Scientist: The target is a tetratricopeptide repeat protein from Rothia, possibly a single domain of it: MPRIINHKEFQAEFKGDPYFEAIELMWSGKAEKAMILLKPETSFRARTLQAEALARLGDFEVSFQAYRNLIDEFSGTSREATIRQHFGKALFLAQKINDALKQFELAYKLRRSFGADASLIESSVMAIKRCQEMLDMEVHINRT

The starting minibinder is: MKLTKEEVKEILKEKLWNVIDVFLDWHDFEPNPLSEEEIEKELQEIFEEYNKKFDEIDEMYKGE

Colleague: All structures and binding effects here are computed and would need experimental confirmation.

Scientist: In binder helix 2, E37 grazes target I4. Is the E37->T mutant predicted to hold on as well as the starting design?

Colleague: Yes, about as well. T37 makes no lasting contact, so this position probably contributes little. The starting design remains the baseline.

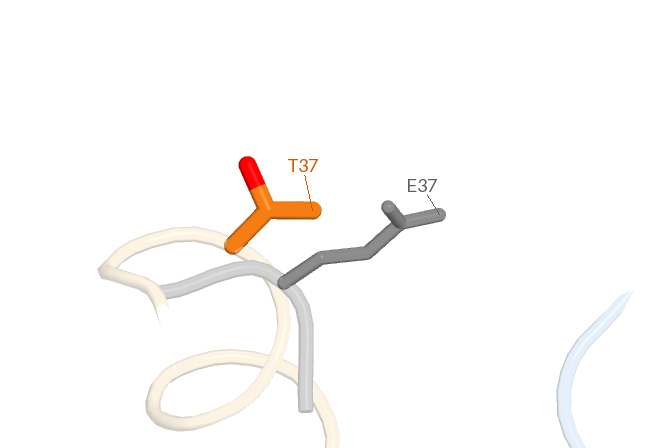
E37->T, with no target residue near enough to draw; close-ups show old side chains gray, new ones orange and target residues blue. Dashes in these pictures mark polar contacts in a single prediction; the text goes by what most predictions agree on, which may be fewer bonds.

Scientist: Describe the predicted affinity after E10->W, D25->K and E36->L. In helix 1, D25 hydrogen-bonds to target Q85 and S123 and pairs with K89. E10 has no stable partner, and E36 brushes target W27.

Colleague: It falls sharply, and no reliable pose emerges. A lysine facing target K89 would turn attraction into repulsion, making D25->K the likeliest culprit, though it isn't tested alone.

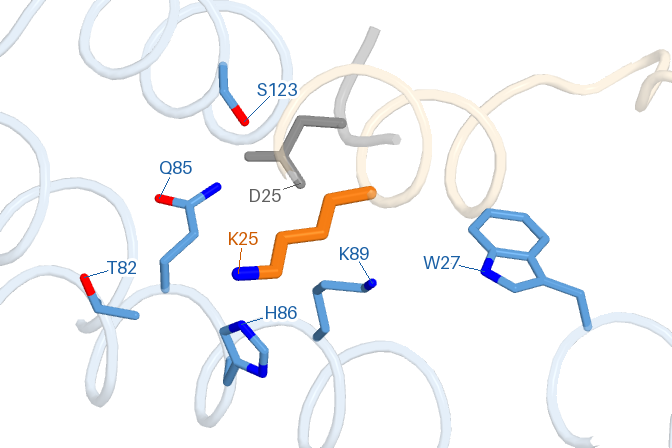
D25->K with target Q85, H86, K89 and S123.

Scientist: D28 forms a salt bridge with target K89, I39 lies against W27, and F47 against F10 and F20. Do D28->E, I39->V and F47->K tighten the modelled grip?

Colleague: Seemingly yes, and this becomes the baseline. The binder shifts: E28 only skims the target, V39 loses steady contact, and K47 rests on target F14 and F20. Lysine's long hydrocarbon stem can cover aromatic rings, but the contacts don't single out a cause.

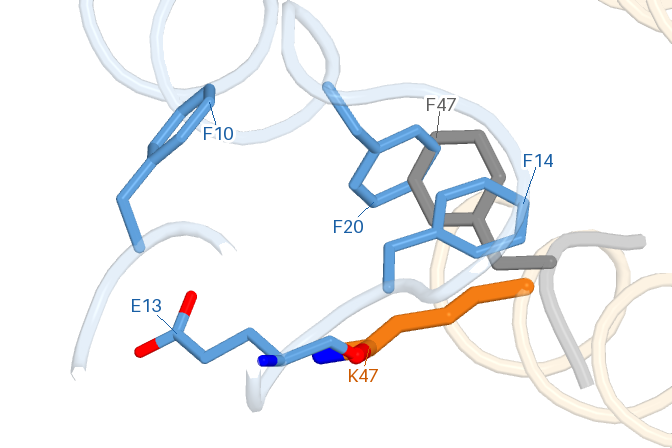
F47->K with target F10, E13, F14 and F20.

Scientist: F29 nestles among target K89, F92, F104, M126, A127 and R130, while L16 touches F14 and L43 touches F20. With L16->F, F29->G and L43->I, does the predicted hold survive?

Colleague: No, it is far weaker, so the baseline stays. In a shifted pose, F16 meets target F20, I43 grazes I23, and G29 barely reaches R130. Emptying the largely hydrophobic pocket around the binder's F29 probably costs most.

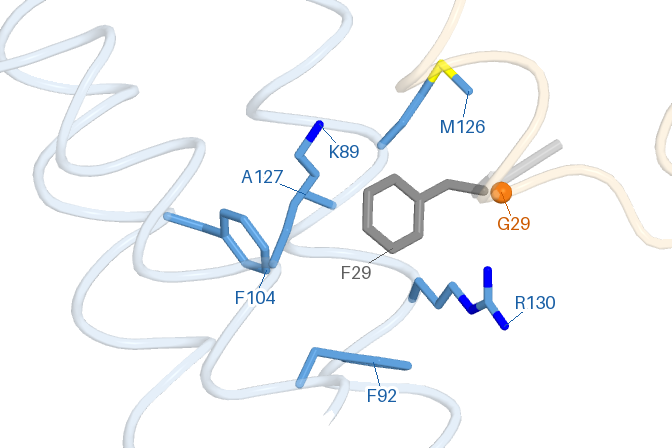
F29->G with target K89, F92, F104, M126, A127 and R130.

Scientist: What happens to predicted affinity with L16->I, K47->E and F54->V? The old residues contact target F14, F14 plus F20, and G16, respectively.

Colleague: It falls, and the mutant is dropped. I16 and V54 lose their hold on the target's loop, while E47 sits near the like-charged target E24. Lost packing and repulsion may both contribute.

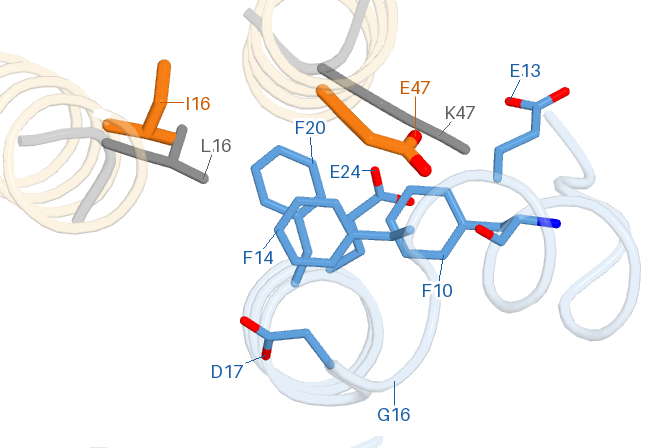
K47->E and L16->I with target F10, F14, G16, F20 and E24.

Scientist: E40, in helix 2, has no steady contact in the baseline. Does E40->I grip more tightly in the prediction?

Colleague: Apparently so, and it joins the baseline. I40 lies against target E24, and binder E36 gains contact with target S28. Isoleucine can probably cover the hydrocarbon part of E24 without bringing a second negative charge.

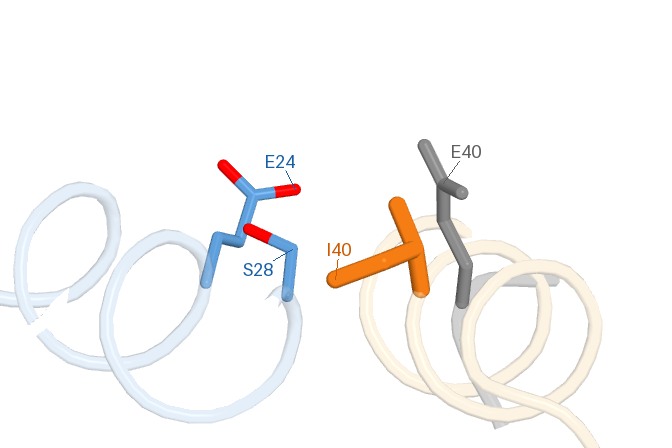
E40->I with target E24 and S28.

Scientist: E28 now touches target W27, E36 touches S28, and Q44 hydrogen-bonds to E24. Is the E28->Q, E36->D, Q44->E mutant expected to hold as well?

Colleague: Yes, about equally, so the baseline stands. Q28 leans on target K89, D36 keeps S28, and E44 sits against E24 despite their matching charges. These positions seem tolerant of similar polar residues.

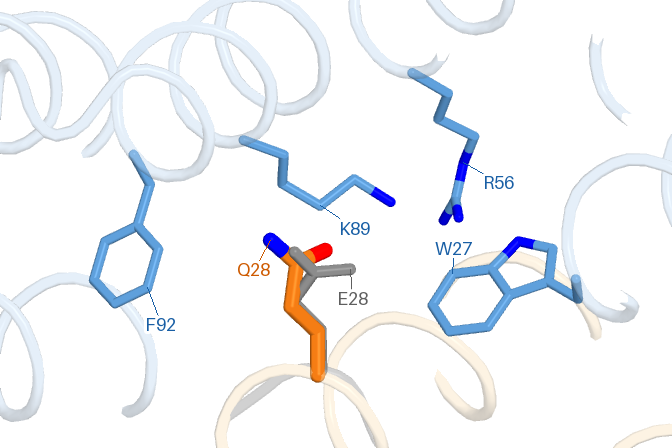
E28->Q with target W27, R56, K89 and F92.

Scientist: N18 rests on target L120, I20 on F20, and K47 on F14 and F20. How does predicted affinity respond to N18->F, I20->Y and K47->W?

Colleague: It drops steeply, ruling the mutant out. The new rings keep those partners, with Y20 adding target I23 and W47 adding F10. However, binder L16 and F54 lose target G16, and D25 packs less against K89. The extra bulk may unseat neighbouring contacts.

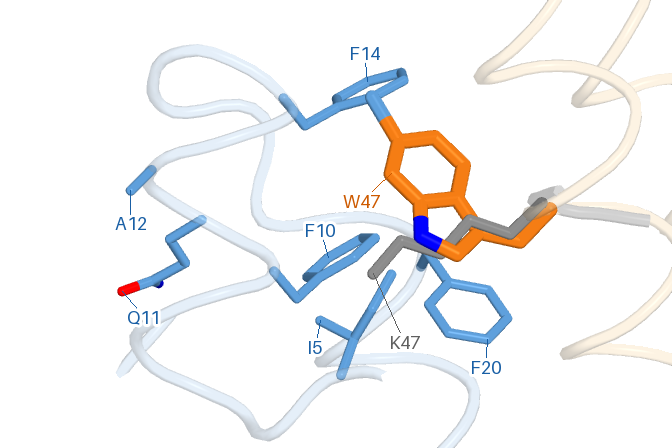
K47->W with target F10, F14 and F20.

Scientist: L43 sits on target F20. Does L43->W strengthen the computed grip?

Colleague: Seemingly not; it stays similar, and we keep leucine. W43 reaches target F10, F14, I23 and E24, hydrogen-bonding to the last. But binder I20 loses target F20 and binder E36 loses S28, so gains and losses may cancel.

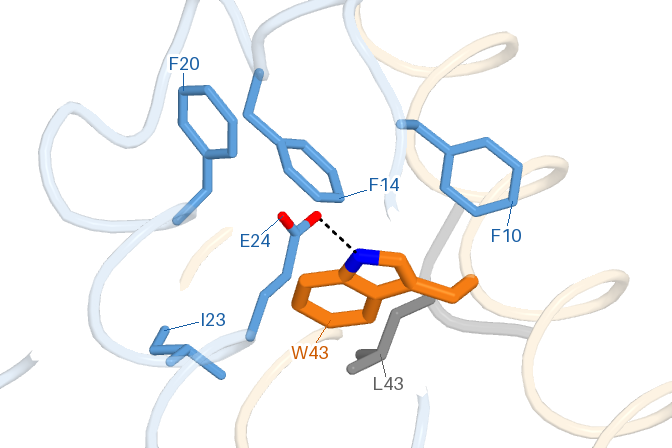
L43->W with target F10, F14, F20, I23 and E24.

Scientist: Binder W17 hydrogen-bonds to the backbone of target G16 and lies against target D17 and R45. Does W17->D hold on as well in the model?

Colleague: No, less well, so tryptophan stays. The aspartate forms a salt bridge with target R45, but loses the backbone bond and approaches the target's negative D17. One charge pair apparently cannot replace a broad ring that also donates a hydrogen bond.

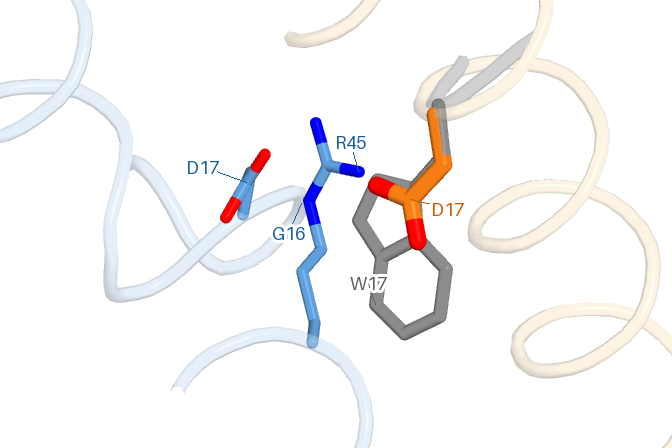
W17->D with target G16, D17 and R45.

Scientist: Describe the predicted effect of N18->W, Q44->N and K47->E. N18 touches target L120, Q44 bonds to E24, and K47 covers F14 and F20.

Colleague: Affinity is predicted to fall heavily, leaving the baseline unchanged. W18 still touches target L120, the shorter N44 loses the hydrogen bond, and E47 gives up F14 while nearing E24. Bulk at 18 and acid at 47 are both recurring suspects.

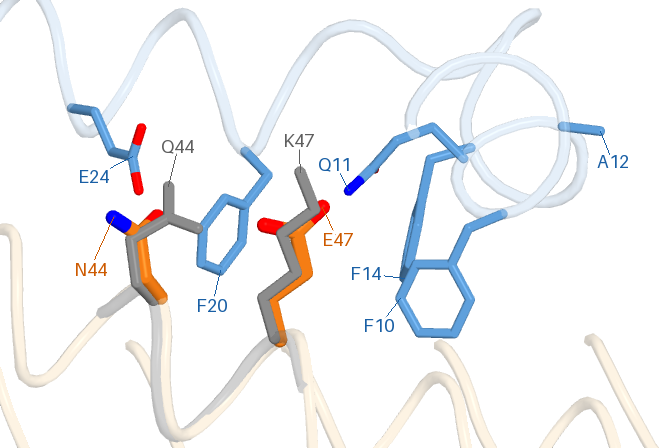
K47->E and Q44->N with target F10, F14, F20 and E24.

Scientist: W17 engages target G16, D17 and R45, N18 touches L120, and I40 covers E24. Do W17->F, N18->D and I40->E give a tighter predicted hold?

Colleague: Seemingly not; it loosens, and we discard them. The pose moves, with F17 keeping only target R45, D18 staying on L120, and E40 grazing S28. Phenylalanine lacks tryptophan's hydrogen-bond donor, and I40->E reverses an earlier gain, so either could be responsible.

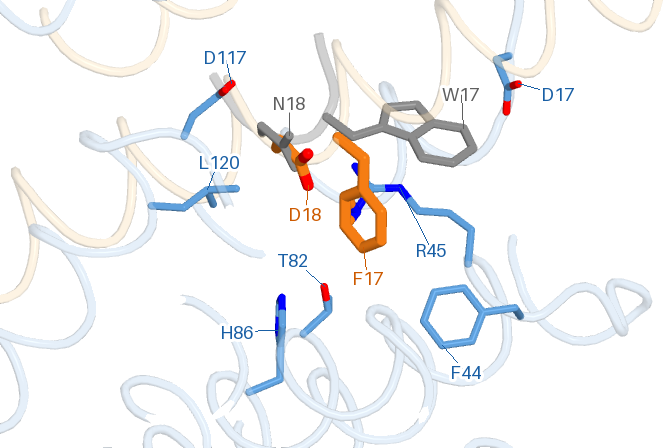
W17->F and N18->D with target D17, R45, D117 and L120.

Scientist: With N18->M, E28->R and Q44->M, is the modelled hold maintained? The old residues meet target L120, W27 and E24, respectively.

Colleague: No, it weakens, so the baseline remains. M18 adds target D117, but R28 and M44 scarcely touch their partners. Arginine may be unwelcome near target K89, although these contacts don't settle the cause.

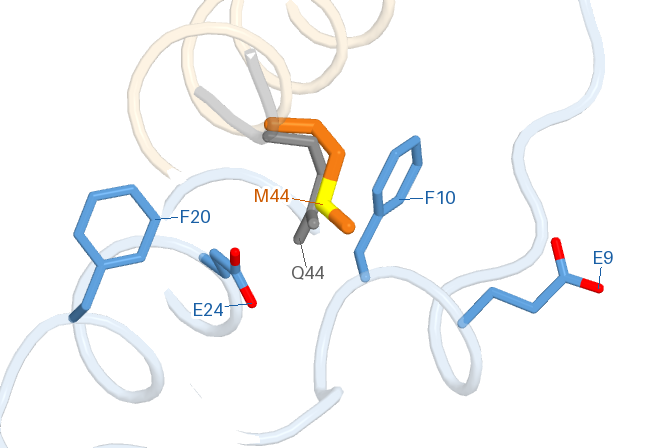
Q44->M with target F10, F20 and E24.

Scientist: In helix 2, V39 now touches target W27, N51 touches F14, and F54 touches G16. What do V39->L, N51->P and F54->Y do to predicted affinity?

Colleague: It falls a long way, and none is kept. L39 and P51 retain their partners, but the pose shifts and Y54 moves to target F10 and F14. Proline lacks the backbone hydrogen a helix needs, so it may distort helix 2.

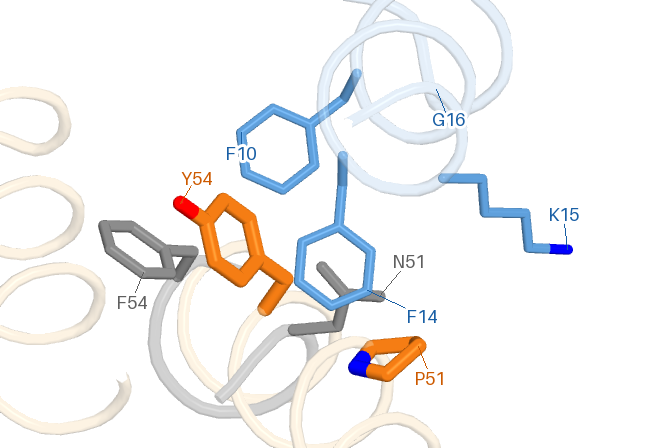
N51->P and F54->Y with target F10, F14, K15 and G16.

Scientist: E28 rests against target W27. Does E28->D alone tighten the predicted grip?

Colleague: Seemingly not; it stays similar, and E28 remains. D28 restores the salt bridge to target K89, while binder D25 packs less against that lysine. Either acid seems acceptable, suggesting the earlier gain owed more to I39->V or F47->K.

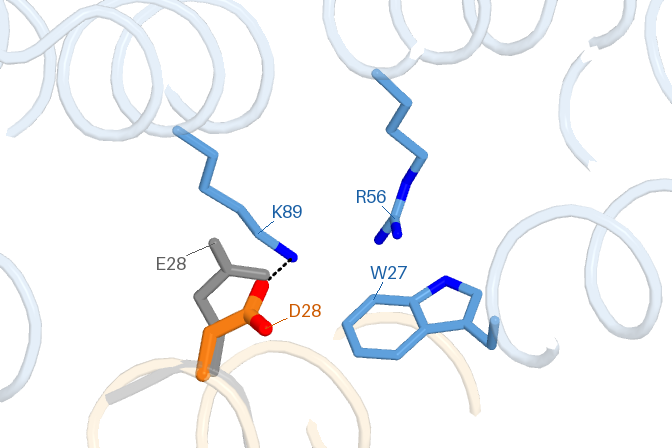
E28->D with target W27, R56 and K89.

Scientist: I20 contacts target F20, N51 contacts F14, and D58 brushes K15. Should I20->T, N51->F and D58->E hold on as well?

Colleague: No, the predicted hold is weaker, and the baseline stays. The binder repositions, with T20 on target Y19, F51 on F10, and E58 near the negative E9. Binder L43 and K47 also lose aromatic partners, so disturbed packing is a plausible cause.

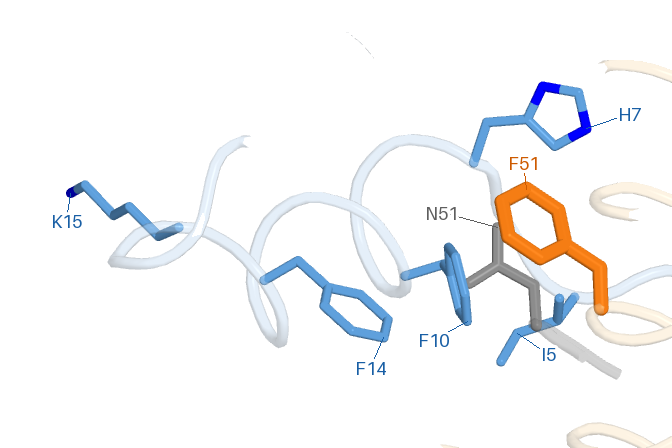
N51->F with target H7, F10, F14 and K15.

Scientist: K13 in helix 1 touches target G16, P33 in the loop has no steady partner, and Q44 bonds to target E24. Describe predicted affinity after K13->R, P33->N and Q44->D.

Colleague: It rises, making this the baseline. R13 keeps target G16 and adds a hydrogen bond to the backbone of K15. N33 stays free, and D44 sits near the like-charged target E24. Arginine's new bond is the most plausible benefit, but no mutant isolates it.

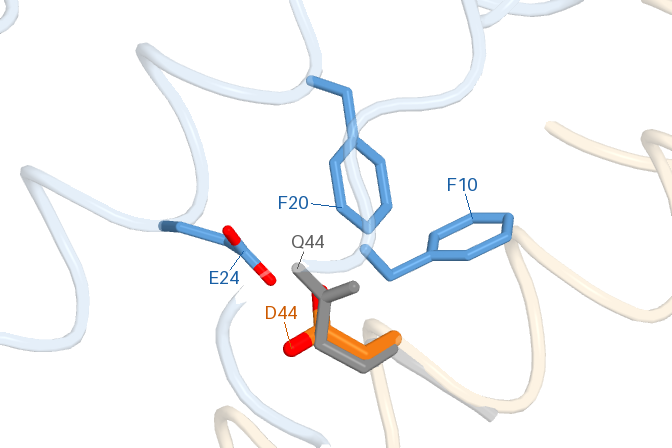
Q44->D with target F10, F20 and E24.

Scientist: Which design comes out best overall?

Colleague: That one, carrying K13->R, D28->E, P33->N, I39->V, E40->I, Q44->D and F47->K. It is predicted to bind far better than the start, with a confidently modelled interface: MKLTKEEVKEILREKLWNVIDVFLDWHEFEPNNLSEEEVIKELDEIKEEYNKKFDEIDEMYKGE

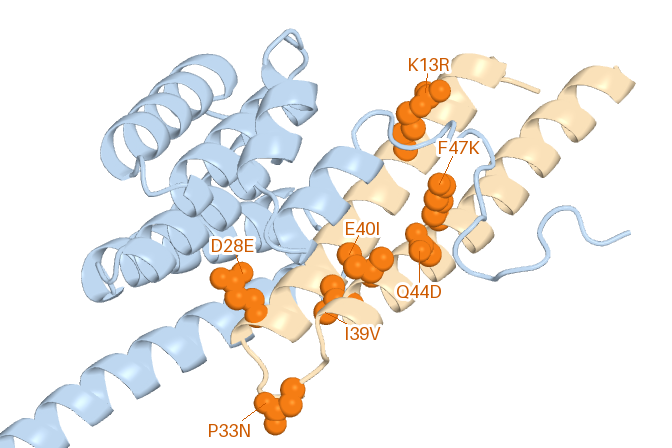
The final complex, with the target pale blue, the binder pale orange and changed side chains as orange spheres.

Scientist: So what does this target want from a binder?

Colleague: The predictions favor an aromatic ring at binder position 29 for the pocket around target F92, F104 and M126, and an acid at 25 facing K89. They favor tryptophan at 17, and possibly arginine at 13, to hydrogen-bond to the target's loop backbone. Binder L16, I20, L43, K47 and F54 cover that loop and target F20, and isoleucine beats glutamate at 40. Positions 28, 37 and 44 allow some polar variation.

Avoid aspartate at 17. Judging only from combined mutations, also avoid glycine at 29, lysine at 25, glutamate at 47, proline at 51 and replacing N18. Larger side chains that merely add contacts bring no predicted gain here.